# Side-chain choices for a minibinder against a PemK/MazF toxin

The target is a PemK/MazF family toxin from a type II toxin-antitoxin system in Lactobacillaceae.

Target sequence: MAKKLYWAYVSFVDQPGGKERPVLYVREDQDSYFVYRLTTKFANKSPQIQKNYFEIIDWQAAGLPQKSCIDRGRINKLPRATTKLRHIGELTTHDIKRLAAFKS

The modelled site combined strand residues, including W7, K19, E20, R21, P22, R37 and R86, with loops carrying F12, Q15, P16, T40, K41, P65 and Q66.

The binder was an 80-residue helical design with this starting sequence: NKLTKKELMEKMGKLMVKMDDQFDELKEYYRRYKAAEGTGDAERARREYKRAMRKHDRFYKGFDREMDEYRRAYEELRRQ

A model of the two together, with the target as the first chain:
Amino acid sequence: MAKKLYWAYVSFVDQPGGKERPVLYVREDQDSYFVYRLTTKFANKSPQIQKNYFEIIDWQAAGLPQKSCIDRGRINKLPRATTKLRHIGELTTHDIKRLAAFKS
Amino acid sequence: NKLTKKELMEKMGKLMVKMDDQFDELKEYYRRYKAAEGTGDAERARREYKRAMRKHDRFYKGFDREMDEYRRAYEELRRQ
């Protein structure tokens, strides 16, 4: 399981546009990066949505500027040709173990 | 005058929250637009969504520049 965090432009799923946000790198092929997106907006989500969100406990040690969750509900496919990944940091061992035990 | 590493991280964090808030606002306008399709409000809702998209695009460009400035300043201080 990839443990590295990056800034990347991620298109919106259900509407035109996108924004730059932290992502968890999962894997890549010749044409694409596959990532989970992070969000700071998790506290007021429904229980259905919240069960897909993995809370990063050691977010400061991972290099994130704000408390964030990983949205495990959808893997995002980003085009390699137009996506620049800017390294943020890495999940701590504590959060990697928690992520490995996390059920979607 | 100079920002510390901690202050730069705080500014980046606040900017992330503002970006997420702006995105939530845009999602709400998109939902209203899709819900109004086929009703008497369809054209107005579409115009409001298009205006929200333009506002979001301008905000994102400013956000991108400001965030990039903070990232560069933070990395410079990390190397010292």

All structures and all shifts in binding described here came from computation, with nothing measured at the bench. Each step edited the best design so far and was compared with it.

## Along the two binder helices

Step 1 changed D to Y at position 20, in helix 1, and scored below the starting design. A small acidic side chain became a large aromatic one. Neither design could be placed reliably on the target, so no contacts could explain the difference, and the edit was dropped.

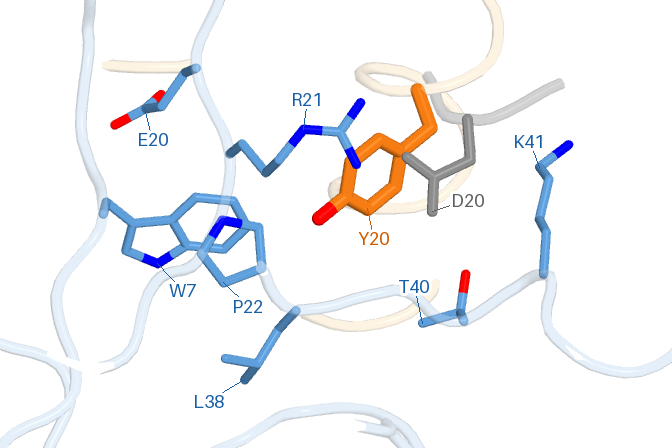
D to Y at binder position 20, with the old side chain in gray, the new one in orange and target residues, including R21, T40 and K41, in blue. Only one of the repeated predictions is pictured each time, with dashes for its possible hydrogen bonds; the description keeps to bonds found in a majority of the models.

Step 2 combined G to A at position 13 with R to L at position 71, and the pair underperformed in silico. Alanine generally suits a helix better than glycine, while the leucine removed a positive charge from helix 2. The binding geometry remained uncertain, so neither edit could be blamed individually. Both were discarded.

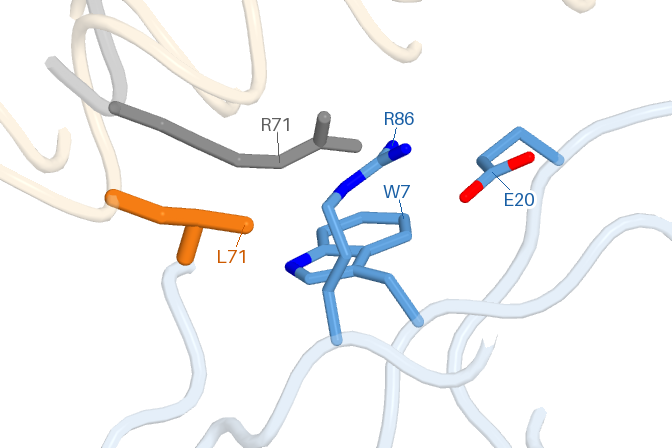
R to L at binder position 71, shown with target W7, E20 and R86.

With M to S at position 16 in step 3, predicted affinity decreased. Serine offers much less nonpolar surface than methionine, which may have mattered, but there was still no dependable model of the complex to check this against. Methionine stayed.

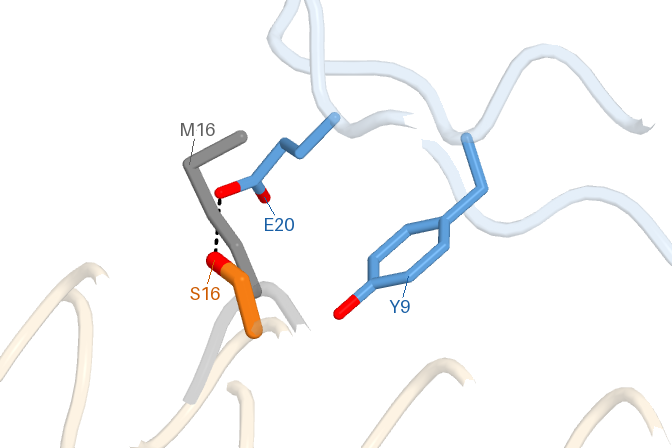
M to S at binder position 16 near target Y9 and E20, with the old binder overlaid on the new pose.

Step 4 paired D to S at position 21 with Y to F at position 60, a combination expected to hurt. It took a charge from helix 1 and a hydroxyl from helix 2. With the binder's placement unresolved, the cause was unclear, and the starting sequence remained the best design so far.

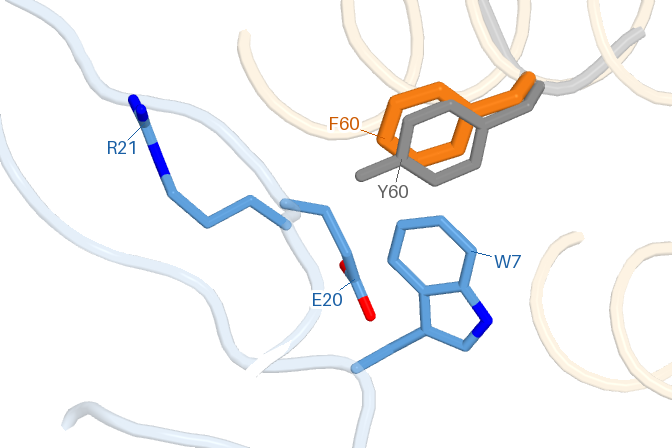
Y to F at binder position 60 with target W7, E20 and R21, the old binder superimposed on the new pose.

In step 5, F to E at position 23 produced a large increase in predicted affinity. The phenylalanine version had no trustworthy placement, whereas the glutamate rested against target F12 and formed salt bridges with target K19, R21 and R37. The likely explanation was charge complementarity: a phenyl ring cannot neutralize that basic cluster, but a carboxylate can pair with it and help fix the binder's orientation. This edit was carried forward.

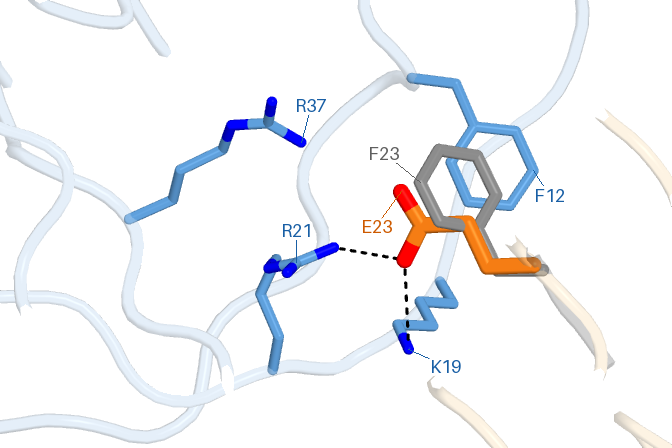
F to E at binder position 23, among target F12, K19, R21 and R37.

## The P65 loop and the neighbouring strands

Step 6 introduced M to W at position 9 and M to F at position 19, and it scored below the best design so far. Binder M9 had leaned on target P65, and tryptophan extended that contact to G63 and L64. At position 19, a backbone hydrogen bond to target K19 gave way to packing, while binder M67 lost its contact with target W7. Those losses may have outweighed the wider coverage of the loop. Neither edit was kept.

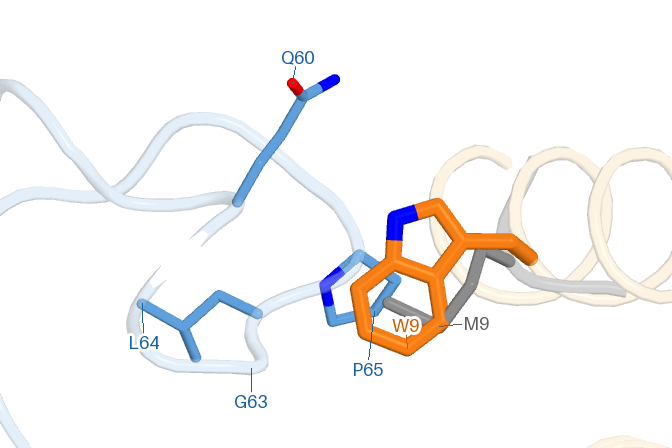
M to W at binder position 9, beside target G63, L64 and P65.

Step 7, D to A at position 68, left predicted affinity about the same. The aspartate had only grazed target R86, and alanine made no persistent contact. An acid near an arginine can look useful, but this one seemed to contribute little. Binder D68 was retained.

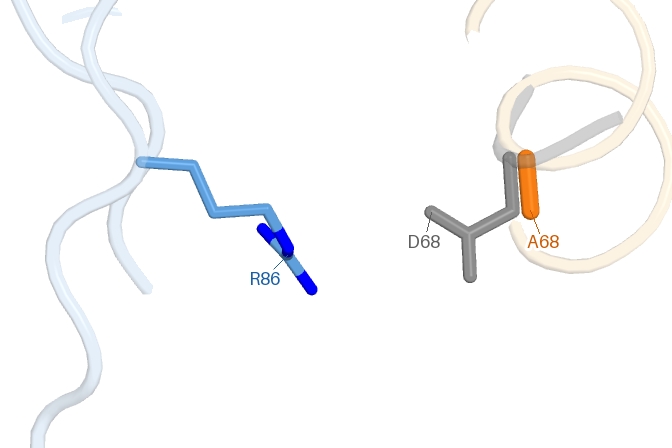
D to A at binder position 68, with target R86.

In step 8, M to Y at position 16 together with Y to N at position 60 underperformed in silico. Binder M16 had nestled against target W7, P22, T40, P65 and Q66, and tyrosine kept all but P65. Binder Y60 had lain against target K19 and hydrogen-bonded to the backbone of target E20, whereas the shorter asparagine bonded to the backbone of target G18. Elsewhere, binder D20 gained a salt bridge with target R21, but binder E23 lost its bridge to R37. Either edit could have been responsible, and both were set aside.

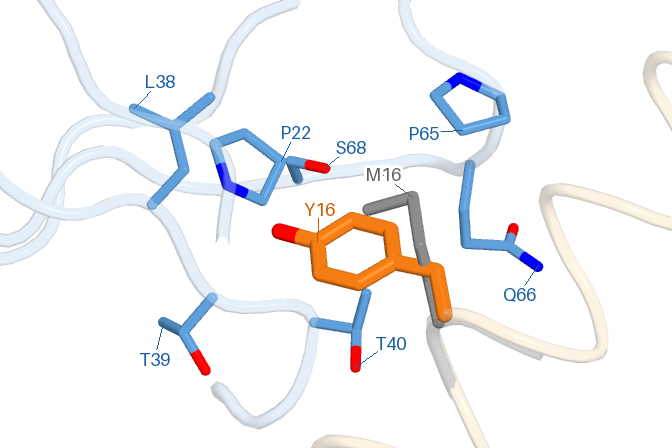
M to Y at binder position 16, with target residues including P22, T40, P65 and Q66.

Step 9 changed M to Q at position 9 and G to F at position 13, and predicted affinity decreased sharply. Beforehand, binder M9 had contacted target P65, and binder G13 had just brushed P65 and Q66. Afterwards, the complex could no longer be modelled reliably. A phenyl ring plausibly had no room where glycine let the helix approach the loop, although losing the methionine may also have contributed. The pair was dropped.

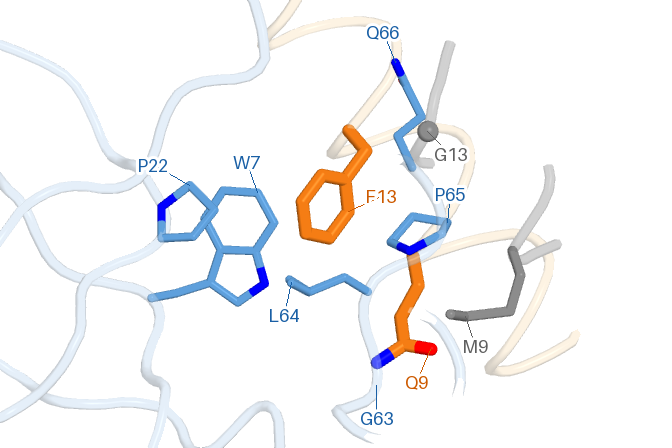
G to F at binder position 13 and M to Q at position 9, with target residues including W7, P65 and Q66.

## Helix 1, between the F12 and P65 loops

Step 10, L to P at position 26, scored far below the best design so far. Leucine had made only glancing contact with target F12 and Q15, and proline kept the light touch on Q15. Nearby, binder D21 lost its salt bridge with target K41, binder D24 switched from target K45 to K41, and binder K27 picked up contacts with target Q15. Proline lacks the backbone NH needed for helical hydrogen bonding, so a distorted helix seemed a likelier cause than the small loss of direct contact. Leucine stayed.

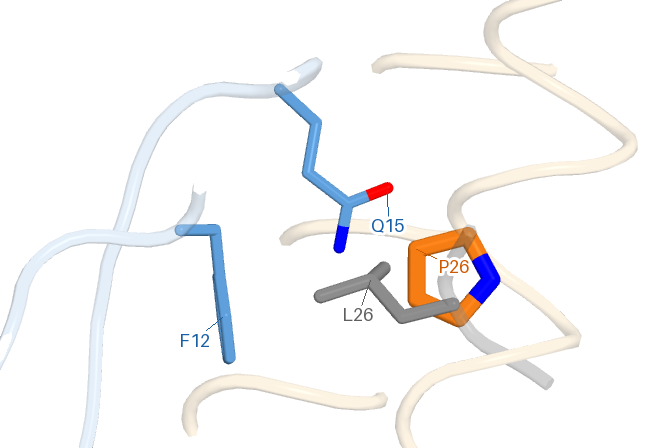
L to P at binder position 26, next to target F12 and Q15.

Step 11 combined M to W at position 16 with M to S at position 19, and it outperformed the best design so far in silico. Tryptophan kept the methionine's target partners and also reached L38, T39 and S68. Serine preserved the backbone hydrogen bond to target K19 and added further hydrogen bonding to that residue. The broad indole probably filled its patch more completely, while serine offered the lysine a small polar partner. Their separate contributions were not isolated, and both were carried forward.

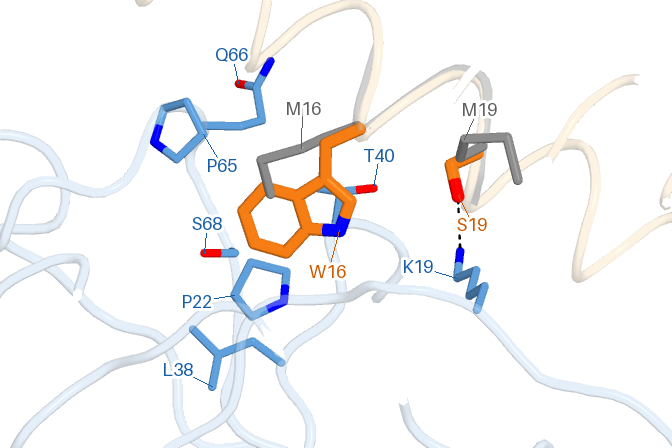
M to W at binder position 16 and M to S at position 19, with target residues including K19, P22, L38, P65 and S68.

In step 12, G to V at position 13 was expected to hurt badly. Glycine had sat at the very edge of contact with target P65 and Q66, and with valine the binder had no dependable placement. As a lone edit, this supported the idea from step 9 that bulk at position 13 crowded the loop. Glycine was retained.

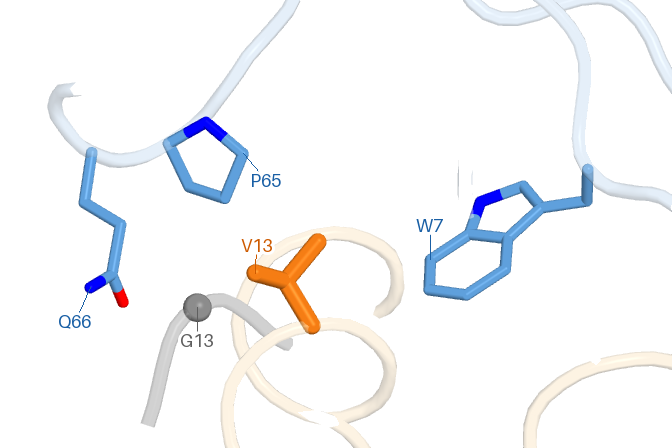
G to V at binder position 13, near target W7, P65 and Q66.

Step 13 made two edits, E to V at position 23 and D to Q at position 68, and predicted affinity decreased. Valine still lay against target F12 and K19 but could not reproduce the glutamate's salt bridges with K19 and R21. Glutamine lost the faint contact with target R86. Among other shifts, binder D20 gained a bridge to target R21, while binder S19 lost its backbone hydrogen bond to target K19 and binder Y30 left target P16. Since removing the charge at position 68 had been neutral in step 7, the missing acid at position 23 was the stronger suspect. Neither edit was adopted.

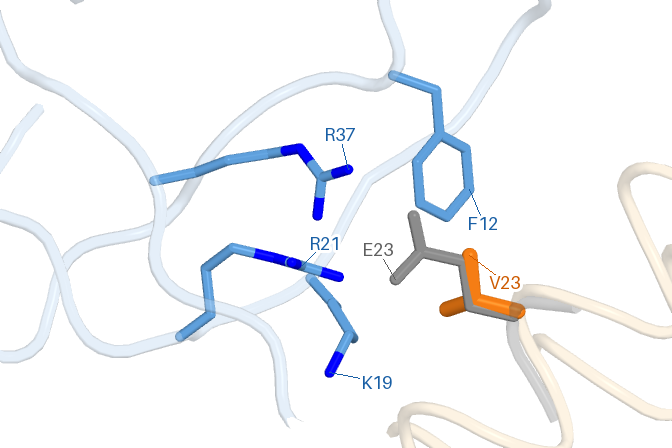
E to V at binder position 23, with target F12, K19, R21 and R37.

## Helix 2 and the surface around E20 and R86

Step 14, Y to P at position 49 plus R to S at position 71, scored about level with the best design so far. Tyrosine had skimmed target Q15 and P16, and proline made no lasting contact. Arginine had pressed against target W7 and R86, bringing two positive charges close, whereas serine hydrogen-bonded to R86. Binder W16 lost target W7, while gains included a salt bridge from binder D20 to target R21. These changes may have cancelled out, though they did not explain why a helical proline was tolerated here. The edits were not kept.

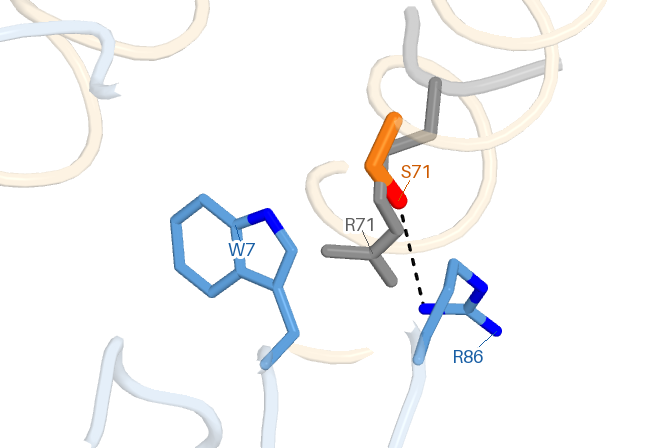
R to S at binder position 71, beside target W7 and R86.

With H to F at position 56 and D to K at position 64 in step 15, predicted affinity increased. Histidine had made no consistent contact, but phenylalanine settled against target F12 and K19. Aspartate had only brushed target E20, another acid, whereas lysine lay along it and formed a salt bridge, despite approaching the positive target R86. Binder S19, D20 and Y60 also gained contacts with target K19, R21 and the E20 backbone, respectively. Added nonpolar packing and better charge matching were both plausible causes, and the edits were carried forward together.

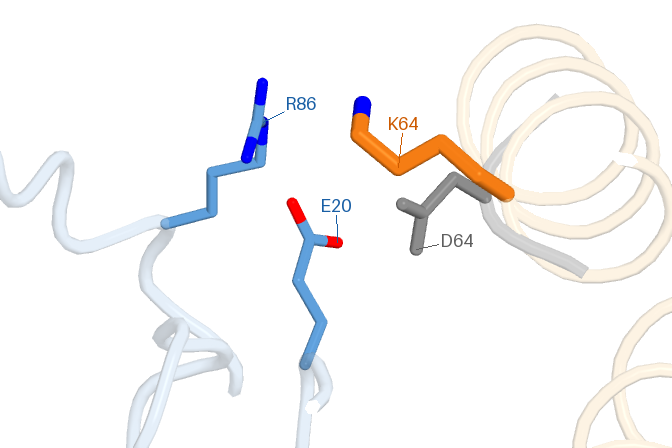
D to K at binder position 64, with target E20 and R86.

## The rim at Q15 and P16

Step 16 changed Y to T at position 30 and made essentially no difference in silico. The tyrosine had covered target Q15 and P16, while the smaller threonine reached only Q15. Binder K34 gained a hydrogen bond to the backbone of target D14, perhaps offsetting the loss. Tyrosine was retained.

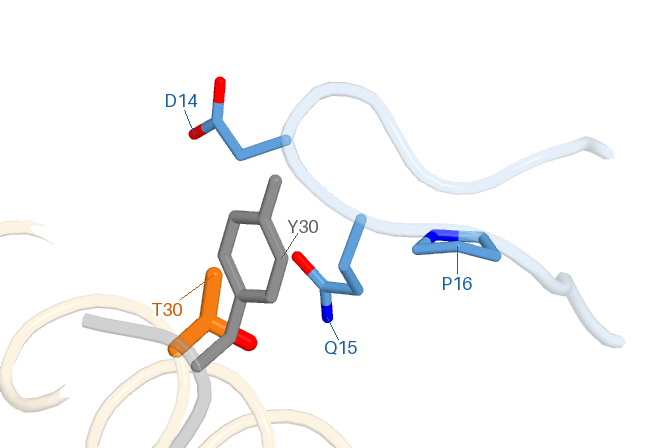
Y to T at binder position 30, near target D14, Q15 and P16.

In step 17, Y to H at position 30 was expected neither to help nor to hurt. Histidine kept the contact with target Q15, gave up P16 and hydrogen-bonded to the D14 backbone, while binder Y49 gained a hydrogen bond to target Q15. Together with step 16, this suggested a forgiving rim where polar contacts could substitute for some packing. The edit was not adopted.

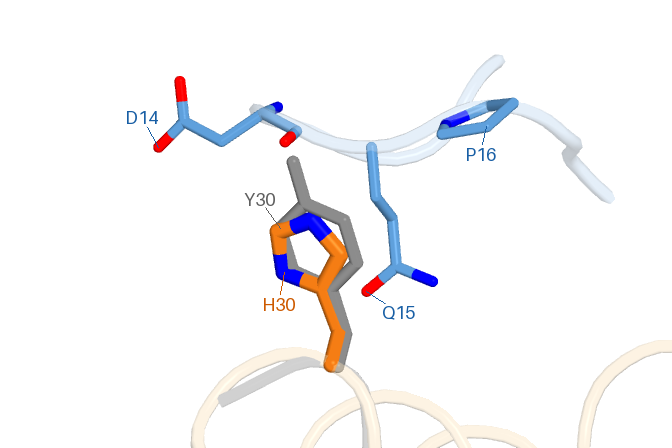
Y to H at binder position 30, alongside target D14, Q15 and P16.

## The interface as a whole

The best design overall came from step 15, scored far above the start and had a confidently predicted interface. It carried M to W at position 16, M to S at position 19, F to E at position 23, H to F at position 56 and D to K at position 64.

Final sequence: NKLTKKELMEKMGKLWVKSDDQEDELKEYYRRYKAAEGTGDAERARREYKRAMRKFDRFYKGFKREMDEYRRAYEELRRQ

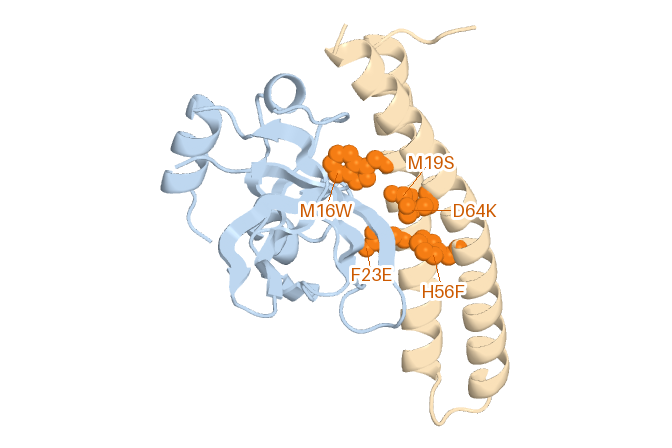
The whole final complex, with the target in pale blue, the binder in pale orange and side chains that differ from the start as orange spheres.

Above all, the predictions favored an acid at binder position 23, facing target K19, R21 and R37. Binder D20, D21 and D24 extended that acidic surface, reaching target K41 and K45. The same helix did best with tryptophan at position 16, spanning target W7, P22 and the P65 loop, together with a small polar serine at position 19. Glycine was favored at position 13, with binder M9 and M12 resting on target P65.

On helix 2, the favored arrangement had aromatic residues at positions 56 and 60 against target K19, lysine at position 64 opposite target E20, and binder M67 against target W7. Binder positions 30 and 68 appeared more permissive. The predictions argued against bulk at position 13, proline at position 26 and a nonpolar side chain in place of the acid at position 23.